The starting design is a 74-residue minibinder with three helices, set against the archaeal large ribosomal subunit protein eL8. Nothing here is measured in a lab: the structures and the effect of every edit are computed predictions.

Target sequence: MPSYVKFDVSEDLEDQTFEAVETARATGELRIGTNEVTKAVERRNAELVVIAEDVEPPEIVMHLPAICEEKDIPFTFVGKKDDLGRACGIDVYAASVAISEAGDAEDMIEEITDKVKTLKTTE

Starting design: DEFVERVRRDLARLRRQYEEARRLGDYALAILILAIYKELLPAYKRGKPAEELEEDFEFAFEFFERLLERARRR

Modelled complex:
């Protein structure tokens, strides 16, 4: 497990996360890519940050957990950047994505946030 | 054209930051700067609005200056 992956995410939580990304893509707003995600976090314009676990080199995303903690923004992980790119509706992988406007995903994001908060404190 | 020259100037600023991170031995920061450089260059070619692209470069530059300042102090 890469050092930037701060807790283990179950398959169910991962599936929930992909659904939230897809729903926010359709009805809200996503910020895709390292610069867009970093900008969204620094400006507190992110409701949830999703980070792929298979990013190489890891330096591309390893700053994200720390700045999310500083800005009190929840973050979670998914196993593969190719799958995250697919959930975002793009033809390329996505190392990270920020949900900047939840749209219809608001309740999903709240549930994910509660789950990762528990994982972060016990891990 | 004038927009193209502005983009070239912005990329040169990021390149200088990359070189400074390497000189300071902060290779993690250098890798991150290079990754953002590679992310922003294709956005220009894909026709991202000029105002948004300029904002992306200014944000990246300011963010990396903060990280470089930390690296200079260590």
């Amino acid at each position: 497990m890469p050092s930037y992956v701060k807790f283990d995410v179950s398959e169910d939580l991962e599936d929930q996360t992909f659904e939230a990304v897809e729903t926010a893509r359709a009805t809200g707003e996503l910020r895709i890519g390292t610069n867009e995600v970093t900008k969204a976090v620094e400006r507190r314009n992110a409701e949830l940050v999703v980070i792929a676990e298979d990013v190489e080199p890891p330096e591309i995303v390893m700053h994200l957990p720390a700045i999310c903690e500083e800005k009190d923004i929840p973050f979670t992980f998914v196993g593969k950047k190719d799958d995250l790119g697919r959930a975002c509706g793009i033809d390329v992988y996505a190392a990270s994505v920020a949900i900047s406007e939840a749209g219809d995903a608001e309740d999903m994001i709240e549930e994910i946030t509660d789950k990762v908060k528990t994982l972060k404190t016990t891990e | 054209d004038e927009f193209v020259e502005r983009v070239r100037r912005d990329l040169a600023r990021l390149r200088r930051q990359y070189e400074e991170a390497r000189r300071l031995g902060d290779y993690a920061l250098a890798i991150l700067i290079l990754a953002i450089y590679k992310e922003l260059l294709p956005a220009y070619k894909r026709g991202k609005p000029a105002e948004e692209l300029e904002e992306d470069f200014e944000f990246a530059f300011e963010f990396f200056e903060r990280l470089l300042e930390r690296a200079r102090r260590r």

The binder meets a mostly helical face of the target with its second and third helices. On helix 2, Ile31, Leu32 and Ala35 cover a patch formed by target Pro57, Glu59, Ile60 and His63. Binder Ile36 rests against target Thr34 and Asn35, and binder Glu39 hydrogen-bonds to the backbone of both. From helix 3, Phe59 and Phe63 lie across target Thr38 and Glu42.

Four salt bridges complete the interface: binder Lys48, Glu55, Asp56 and Arg66 pair with target Glu36, Arg43, Lys39 and Glu42, respectively. All edits are to the binder, and each candidate is made from the best design so far.

## Candidate 1

The edits are p.Leu40Asn, p.Glu55Gln and p.Arg66Tyr. Leu40 grazes target Asn35, while Glu55 and Arg66 pair with target Arg43 and Glu42. The variant is predicted to bind far less tightly than the starting design, and is set aside. The model cannot place it reliably, so there are no new contacts to read. Removing two salt bridges at once is a plausible cause.

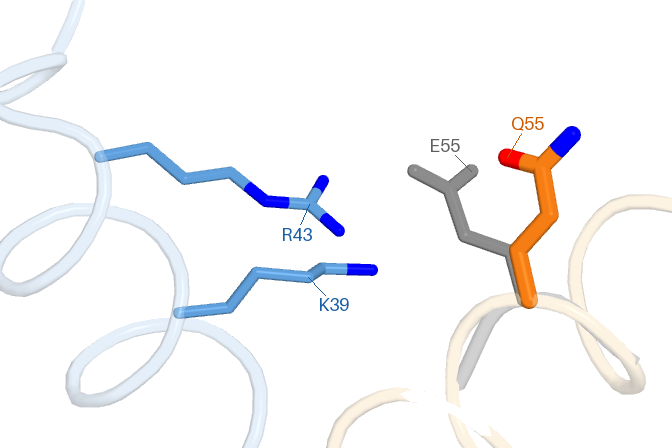
p.Glu55Gln laid onto the earlier pose beside target Lys39 and Arg43, with the old side chain gray, the new one orange and target residues blue. Each close-up shows one of several predicted models, with close polar atoms joined by dashes; only those that persist from model to model count as bonds in the text.

## Candidate 2

Here p.Lys48His and p.Asp56Leu replace the partners of target Glu36 and Lys39, and p.Phe63Glu replaces the ring lying on target Thr38, Glu42 and His63. Judged against the starting design, the predicted hold is far looser. No dependable pose emerges. Besides giving up two charge pairs, the edits would put a carboxylate beside target Glu42, where repulsion is likely.

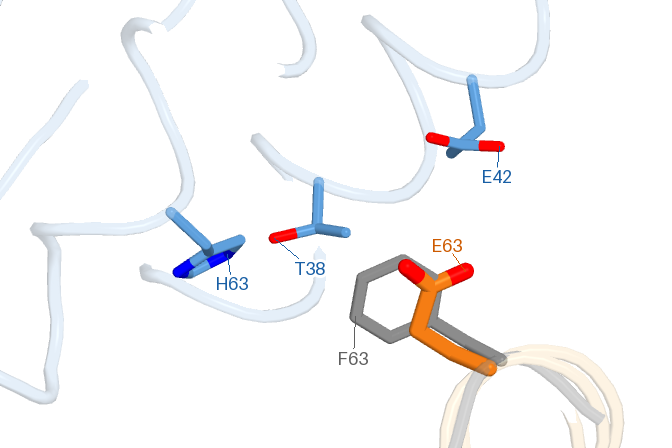
p.Phe63Glu laid onto the earlier pose, with target Thr38, Glu42 and His63.

## Candidate 3

This candidate combines p.Tyr27Thr, p.Glu55Asp and p.Phe63Tyr. Tyr27 has no lasting target contact, Glu55 pairs with target Arg43, and Phe63 covers target Thr38, Glu42 and His63. Predicted binding moves sharply upward, and all three edits are carried forward.

The shorter Asp55 pairs with both Lys39 and Arg43 of the target. Tyr63 keeps the same three neighbors, and Thr27 stays clear. The extra salt bridge may help, as may a ring hydroxyl in these polar surroundings, but neither is tested alone.

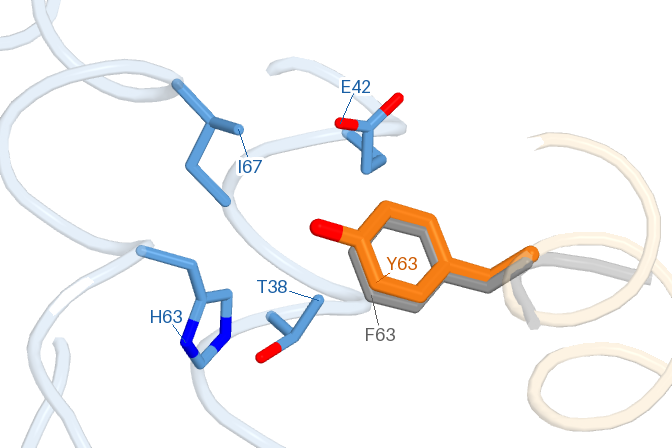
p.Phe63Tyr with target Thr38, Glu42, His63 and Ile67.

## Candidate 4

Next come p.Ile31Val, at the contact with target Pro57 and Glu59, and p.Phe59Glu, at the ring spanning target Thr38, Lys39 and Glu42. Predicted affinity stands far below that of the best design so far. The binder's position becomes uncertain. Both edits shed nonpolar surface, which probably weakens the packing of both interface helices.

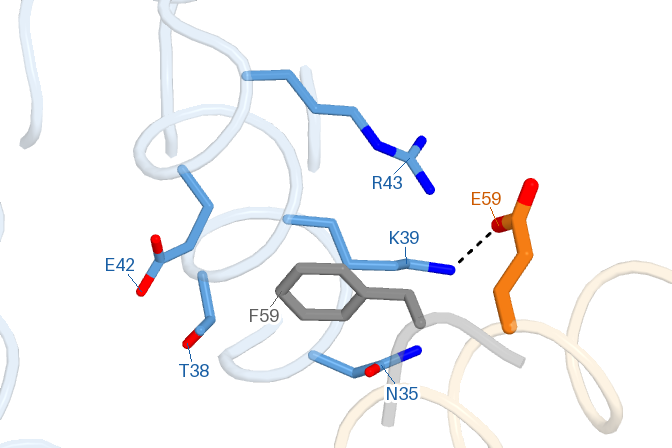
p.Phe59Glu with target Thr38, Lys39 and Glu42 among its neighbors.

## Candidate 5

The pair here is p.Ala28Pro and p.Glu39Gln. Ala28 brushes target Glu59 and Met62, while Glu39 lies against target Gly33 and Asn35 and hydrogen-bonds to the backbone of Thr34 and Asn35. Taken together, the edits appear in the model to disfavor binding strongly, and are dropped.

Pro28 rests on target Glu59, and Gln39 keeps only the bond to Asn35. A carboxylate can accept hydrogen bonds from successive backbone NH groups at the start of a helix, a role an amide probably fills less well. Proline could also disturb binder helix 2.

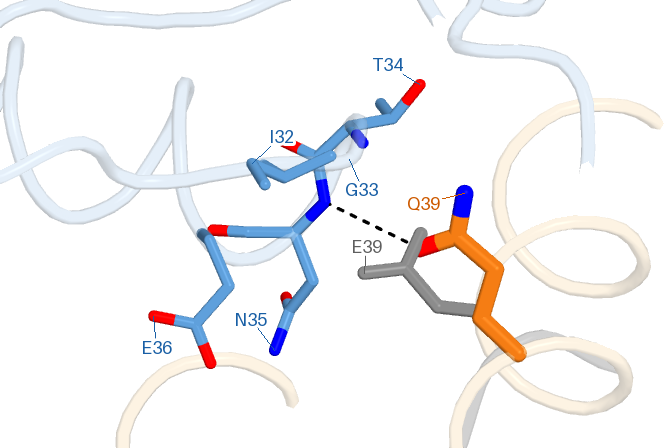
p.Glu39Gln beside the target stretch from Ile32 to Glu36.

## Candidate 6

The edits are p.Ile31Lys, p.Leu32Val and p.Arg66Leu. Ile31 sits on target Pro57 and Glu59, Leu32 on target Ile60 and His63, and Arg66 pairs with target Glu42. My read of the prediction is a large loss in affinity. The complex has no trustworthy geometry. Lysine might seem a good partner for target Glu59, but any benefit is probably outweighed by poorer hydrophobic packing and the missing salt bridge.

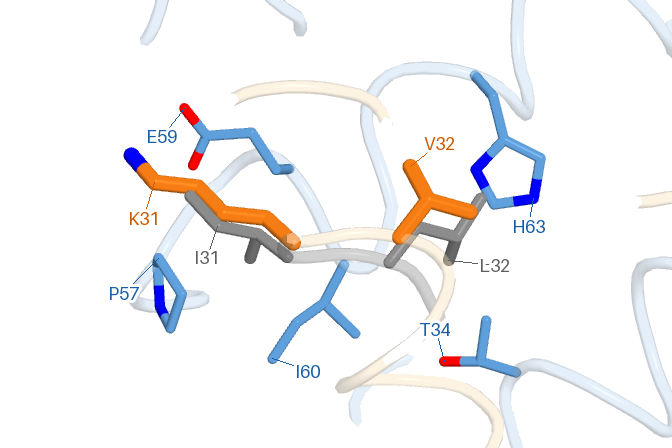
p.Leu32Val and p.Ile31Lys laid onto the earlier pose, near target Pro57, Glu59, Ile60 and His63.

## Candidate 7

With p.Ile31Leu, an isomer replaces the side chain on target Pro57 and Glu59, while p.Phe59Tyr adds a hydroxyl to the ring on target Thr38, Lys39 and Glu42. The complex is predicted to be far less tight than with the best design so far. No reliable placement is found. Such modest changes suggest that at least one of these sites is particular about shape.

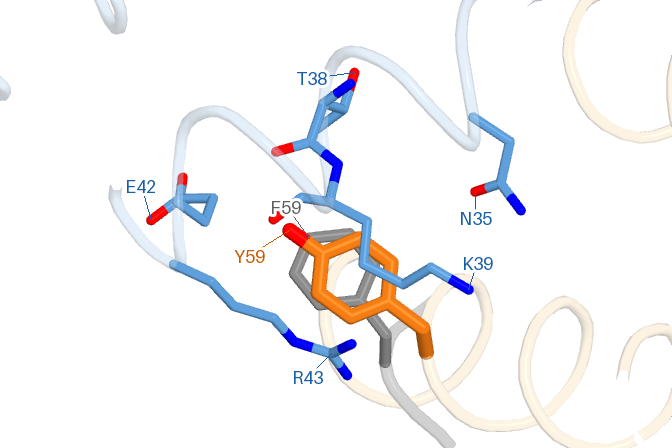
p.Phe59Tyr with target Asn35, Thr38, Lys39, Glu42 and Arg43.

## Candidate 8

This one makes p.Ile31Ala, p.Leu32Ser and p.Tyr63Val. The first two residues cover the target patch around Pro57 and Ile60, and Tyr63 lies on target Thr38, Glu42 and His63. Against the best design so far, the modelled grip is much looser. The pose is unresolved, plausibly because three smaller side chains leave too little surface to bury.

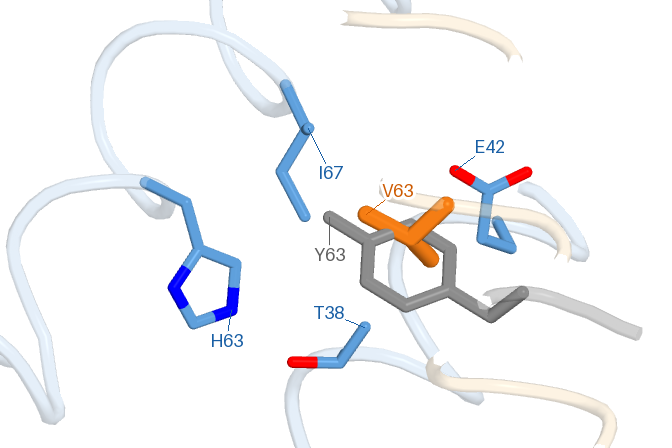
p.Tyr63Val with target Thr38, Glu42, His63 and Ile67.

## Candidate 9

Here p.Glu2Gly changes a residue with no persistent target contact, and p.Ile36Val trims the side chain against target Thr34 and Asn35. The direction of predicted binding is upward, and both edits are kept.

Val36 touches only Asn35, and binder Glu39 gains a third backbone hydrogen bond, to target Glu36. The smaller residue may let the carboxylate settle closer to the start of the target helix, although a contribution from Gly2 cannot be excluded.

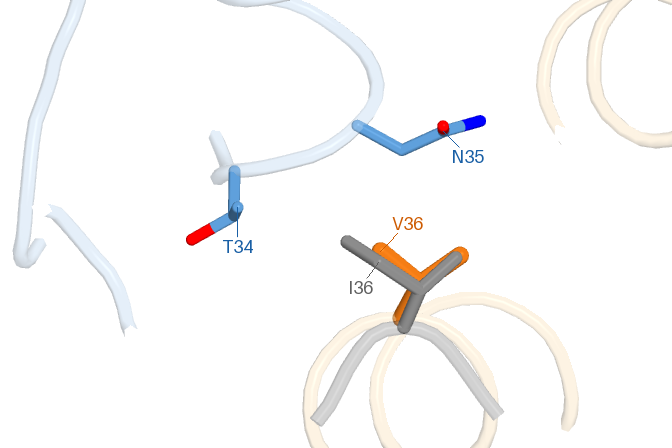
p.Ile36Val with target Thr34 and Asn35.

## Candidate 10

The edits are p.Ile31Leu, p.Leu32Gln and p.Ala60Asn. Ile31 contacts target Pro57 and Glu59, Leu32 contacts target Ile60 and His63, and Ala60 just reaches target Asn35. Computed affinity falls well below that of the best design so far, by a large margin. The model settles on no convincing arrangement. A polar amide is probably a poor replacement for leucine against target Ile60, though the other edits may share the cost.

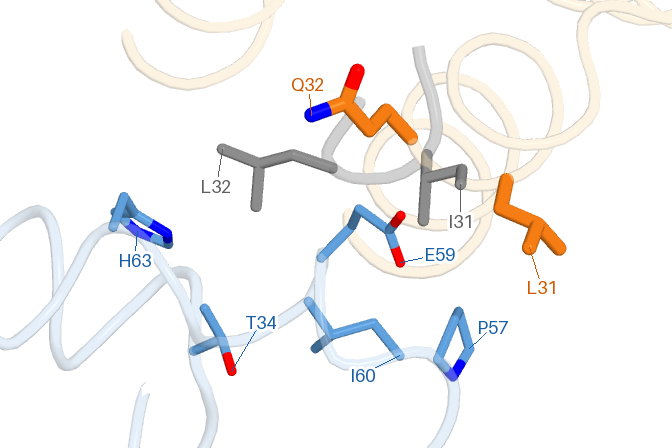
p.Leu32Gln and p.Ile31Leu near target Pro57, Glu59, Ile60 and His63.

## Candidate 11

This candidate brings p.Ala12Gly in helix 1, with p.Glu54Asp and p.Phe61Leu in helix 3. None of the old residues contacts the target consistently. As a set, the edits are predicted to favor binding, and they are carried forward. The new residues also stay off the target, so the contacts do not explain the gain.

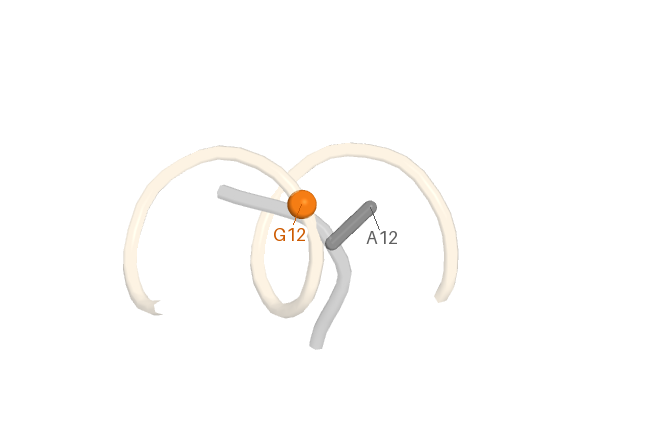
p.Ala12Gly, with no target residue close enough to draw.

## Candidate 12

Next, p.Arg23Ala, p.Arg46Ala and p.Pro49Asp change two helical positions and one in a loop, all without a regular target partner. I read the prediction as no real difference in affinity, and the edits are not kept. The replacements find no partners either, and the modelled interface seems to tolerate the more negative binder.

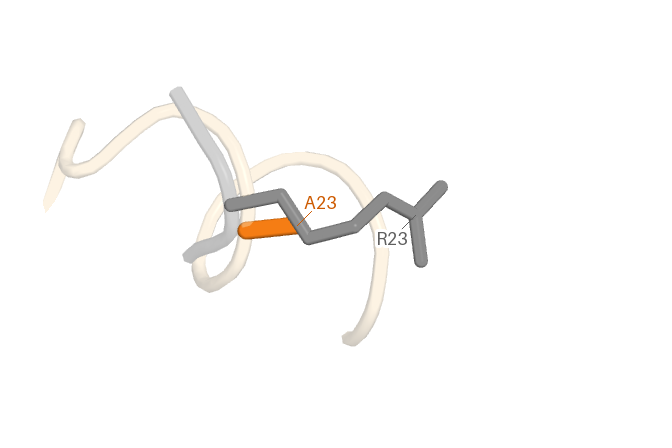
p.Arg23Ala, with no target residue within drawing range.

## Candidate 13

The edits p.Leu34Lys, p.Lys45Arg and p.Arg46Ala all fall in helix 2, at positions that do not engage the target. The variant is predicted to bind about as tightly as the best design so far, which stays in place. No lasting contacts appear, so these positions probably matter little to the interface despite sharing a helix with it.

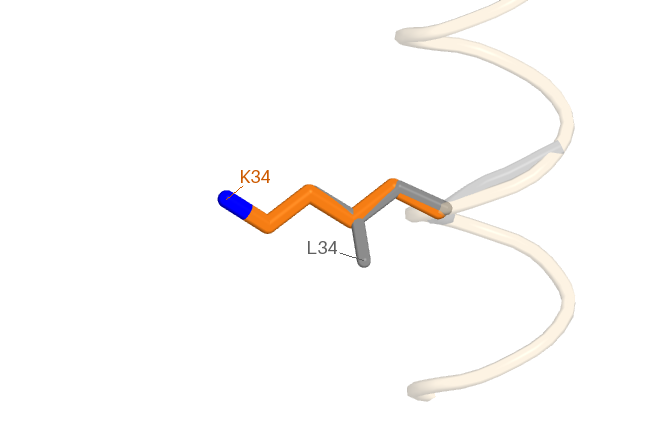
p.Leu34Lys, with no target residue near enough to show.

## Candidate 14

This candidate combines p.Val36Phe, p.Glu39Asp and p.Arg66Ala. Val36 touches target Asn35, Glu39 bonds to the backbone of target Thr34, Asn35 and Glu36, and Arg66 pairs with target Glu42. The predicted hold is looser than that of the best design so far, and the edits are discarded.

Phe36 reaches target Asn35 and Thr38, but Asp39 bonds only to Asn35, and Ala66 has no partner. Binder Ala35 also leaves target Ile60, and binder Asp56 loses a backbone hydrogen bond with target Asn35. Aspartate may be too short to reach the backbone groups, while the bulky ring may wedge the surfaces apart.

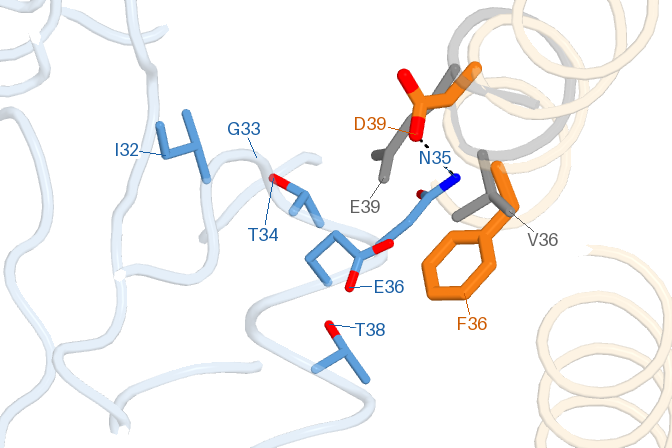
p.Glu39Asp and p.Val36Phe with target Ile32 through Glu36 and Thr38.

## Candidate 15

Here the edits are p.Leu40Met, p.Lys48Leu and p.Phe59Met. Leu40 skims target Asn35, Lys48 pairs with target Glu36, and Phe59 spans target Thr38, Lys39 and Glu42. Predicted binding heads steeply downward. The binder cannot be positioned with any certainty. Flexible methionine may be a poor stand-in for a flat ring, and leucine cannot maintain the salt bridge.

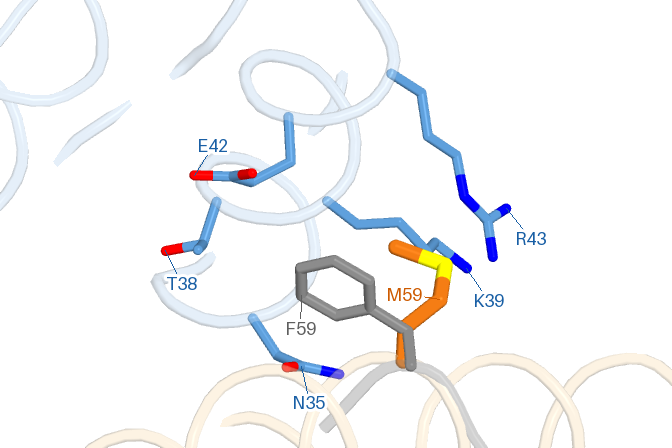
p.Phe59Met laid onto the earlier pose, near target Thr38, Lys39 and Glu42.

## Candidate 16

With p.Asp10Asn, p.Pro42Gly and p.Arg70Ala, each helix changes at one position that has no sustained target contact. Predicted affinity stands above that of the best design so far, and all three edits are kept. None of the replacements engages the target. Removing a proline from helix 2 might ease its geometry, but the contacts offer no explanation.

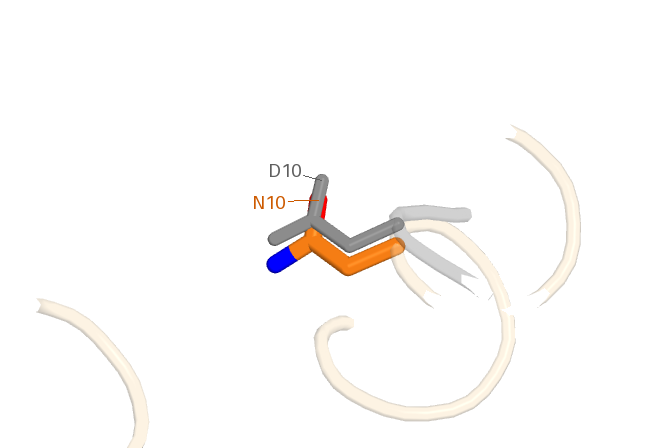
p.Asp10Asn, with no target residue close enough to draw.

## Candidate 17

The edits are p.Leu40Gln, p.Asp55Asn and p.Tyr63Ile. Leu40 now rests on target Asn35, Asp55 pairs with target Lys39 and Arg43, and Tyr63 lies on target Thr38 and Glu42. Together, the edits are predicted to disfavor binding heavily. No credible pose results. Losing the charge at binder position 55 and the ring at 63 probably matters, as each also occurs in earlier candidates with large predicted losses.

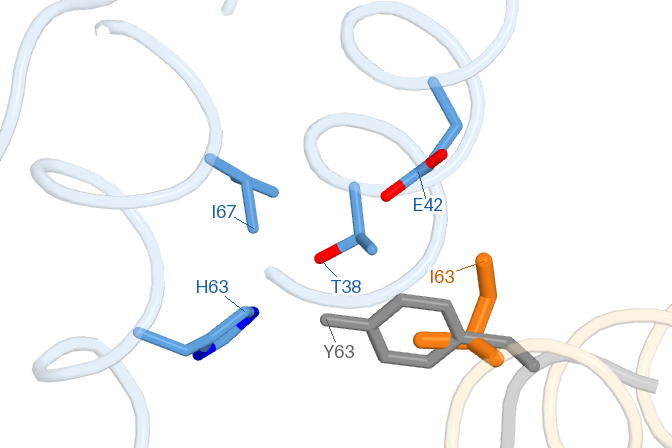
p.Tyr63Ile with target Thr38, Glu42, His63 and Ile67.

## Candidate 18

This candidate makes p.Ile31Met, p.Phe59Tyr and p.Ala60Val. Ile31 sits on target Pro57 and Glu59, Phe59 on target Thr38, Lys39 and Glu42, and Ala60 lightly contacts target Asn35. My reading is a large loss in predicted affinity. Placement is again uncertain. Added bulk may crowd helix 3, but p.Phe59Tyr appears only alongside an edit to Ile31, so their effects cannot be separated.

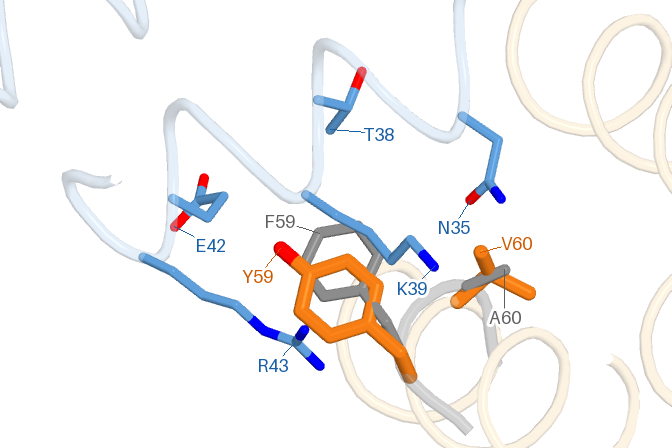
p.Phe59Tyr and p.Ala60Val with target Asn35, Thr38, Lys39, Glu42 and Arg43.

## The best design and what the target favors

The best design overall is candidate 16, which accumulates the edits of candidates 3, 9, 11 and 16. It has a confidently modelled interface and is predicted to bind far better than the start.

Final design: DGFVERVRRNLGRLRRQYEEARRLGDTALAILILAVYKELLGAYKRGKPAEELDDDFEFALEYFERLLEAARRR

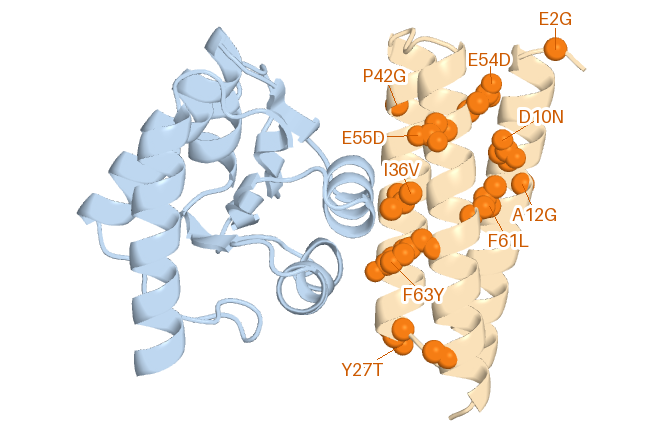
The final complex, with the target pale blue, the binder pale orange and the side chains that differ from the start as orange spheres.

On binder helix 2, the predictions favor Ile31, Leu32 and Ala35 over the target patch around Pro57 and Ile60, and a compact valine at position 36 beside target Asn35. Position 39 appears to need both the length and the charge of glutamate to engage the backbone of target Thr34, Asn35 and Glu36.

On helix 3, they favor phenylalanine at 59 and an aromatic ring at 63, tyrosine in the best design, across target Thr38 and Glu42. Around this core they favor matched charges: binder Asp55 and Asp56 toward target Lys39, with Asp55 also reaching Arg43, and binder Lys48 and Arg66 toward target Glu36 and Glu42.

The predictions argue against neutralizing those charges, making Leu32 or Leu40 polar, enlarging position 36 or giving up either ring. Every candidate that alters Ile31 or Phe59, even conservatively, has a large predicted loss, whereas positions off the interface are more forgiving. Because edits always come in groups, these preferences are inferred from recurring patterns, and none is established for a single residue.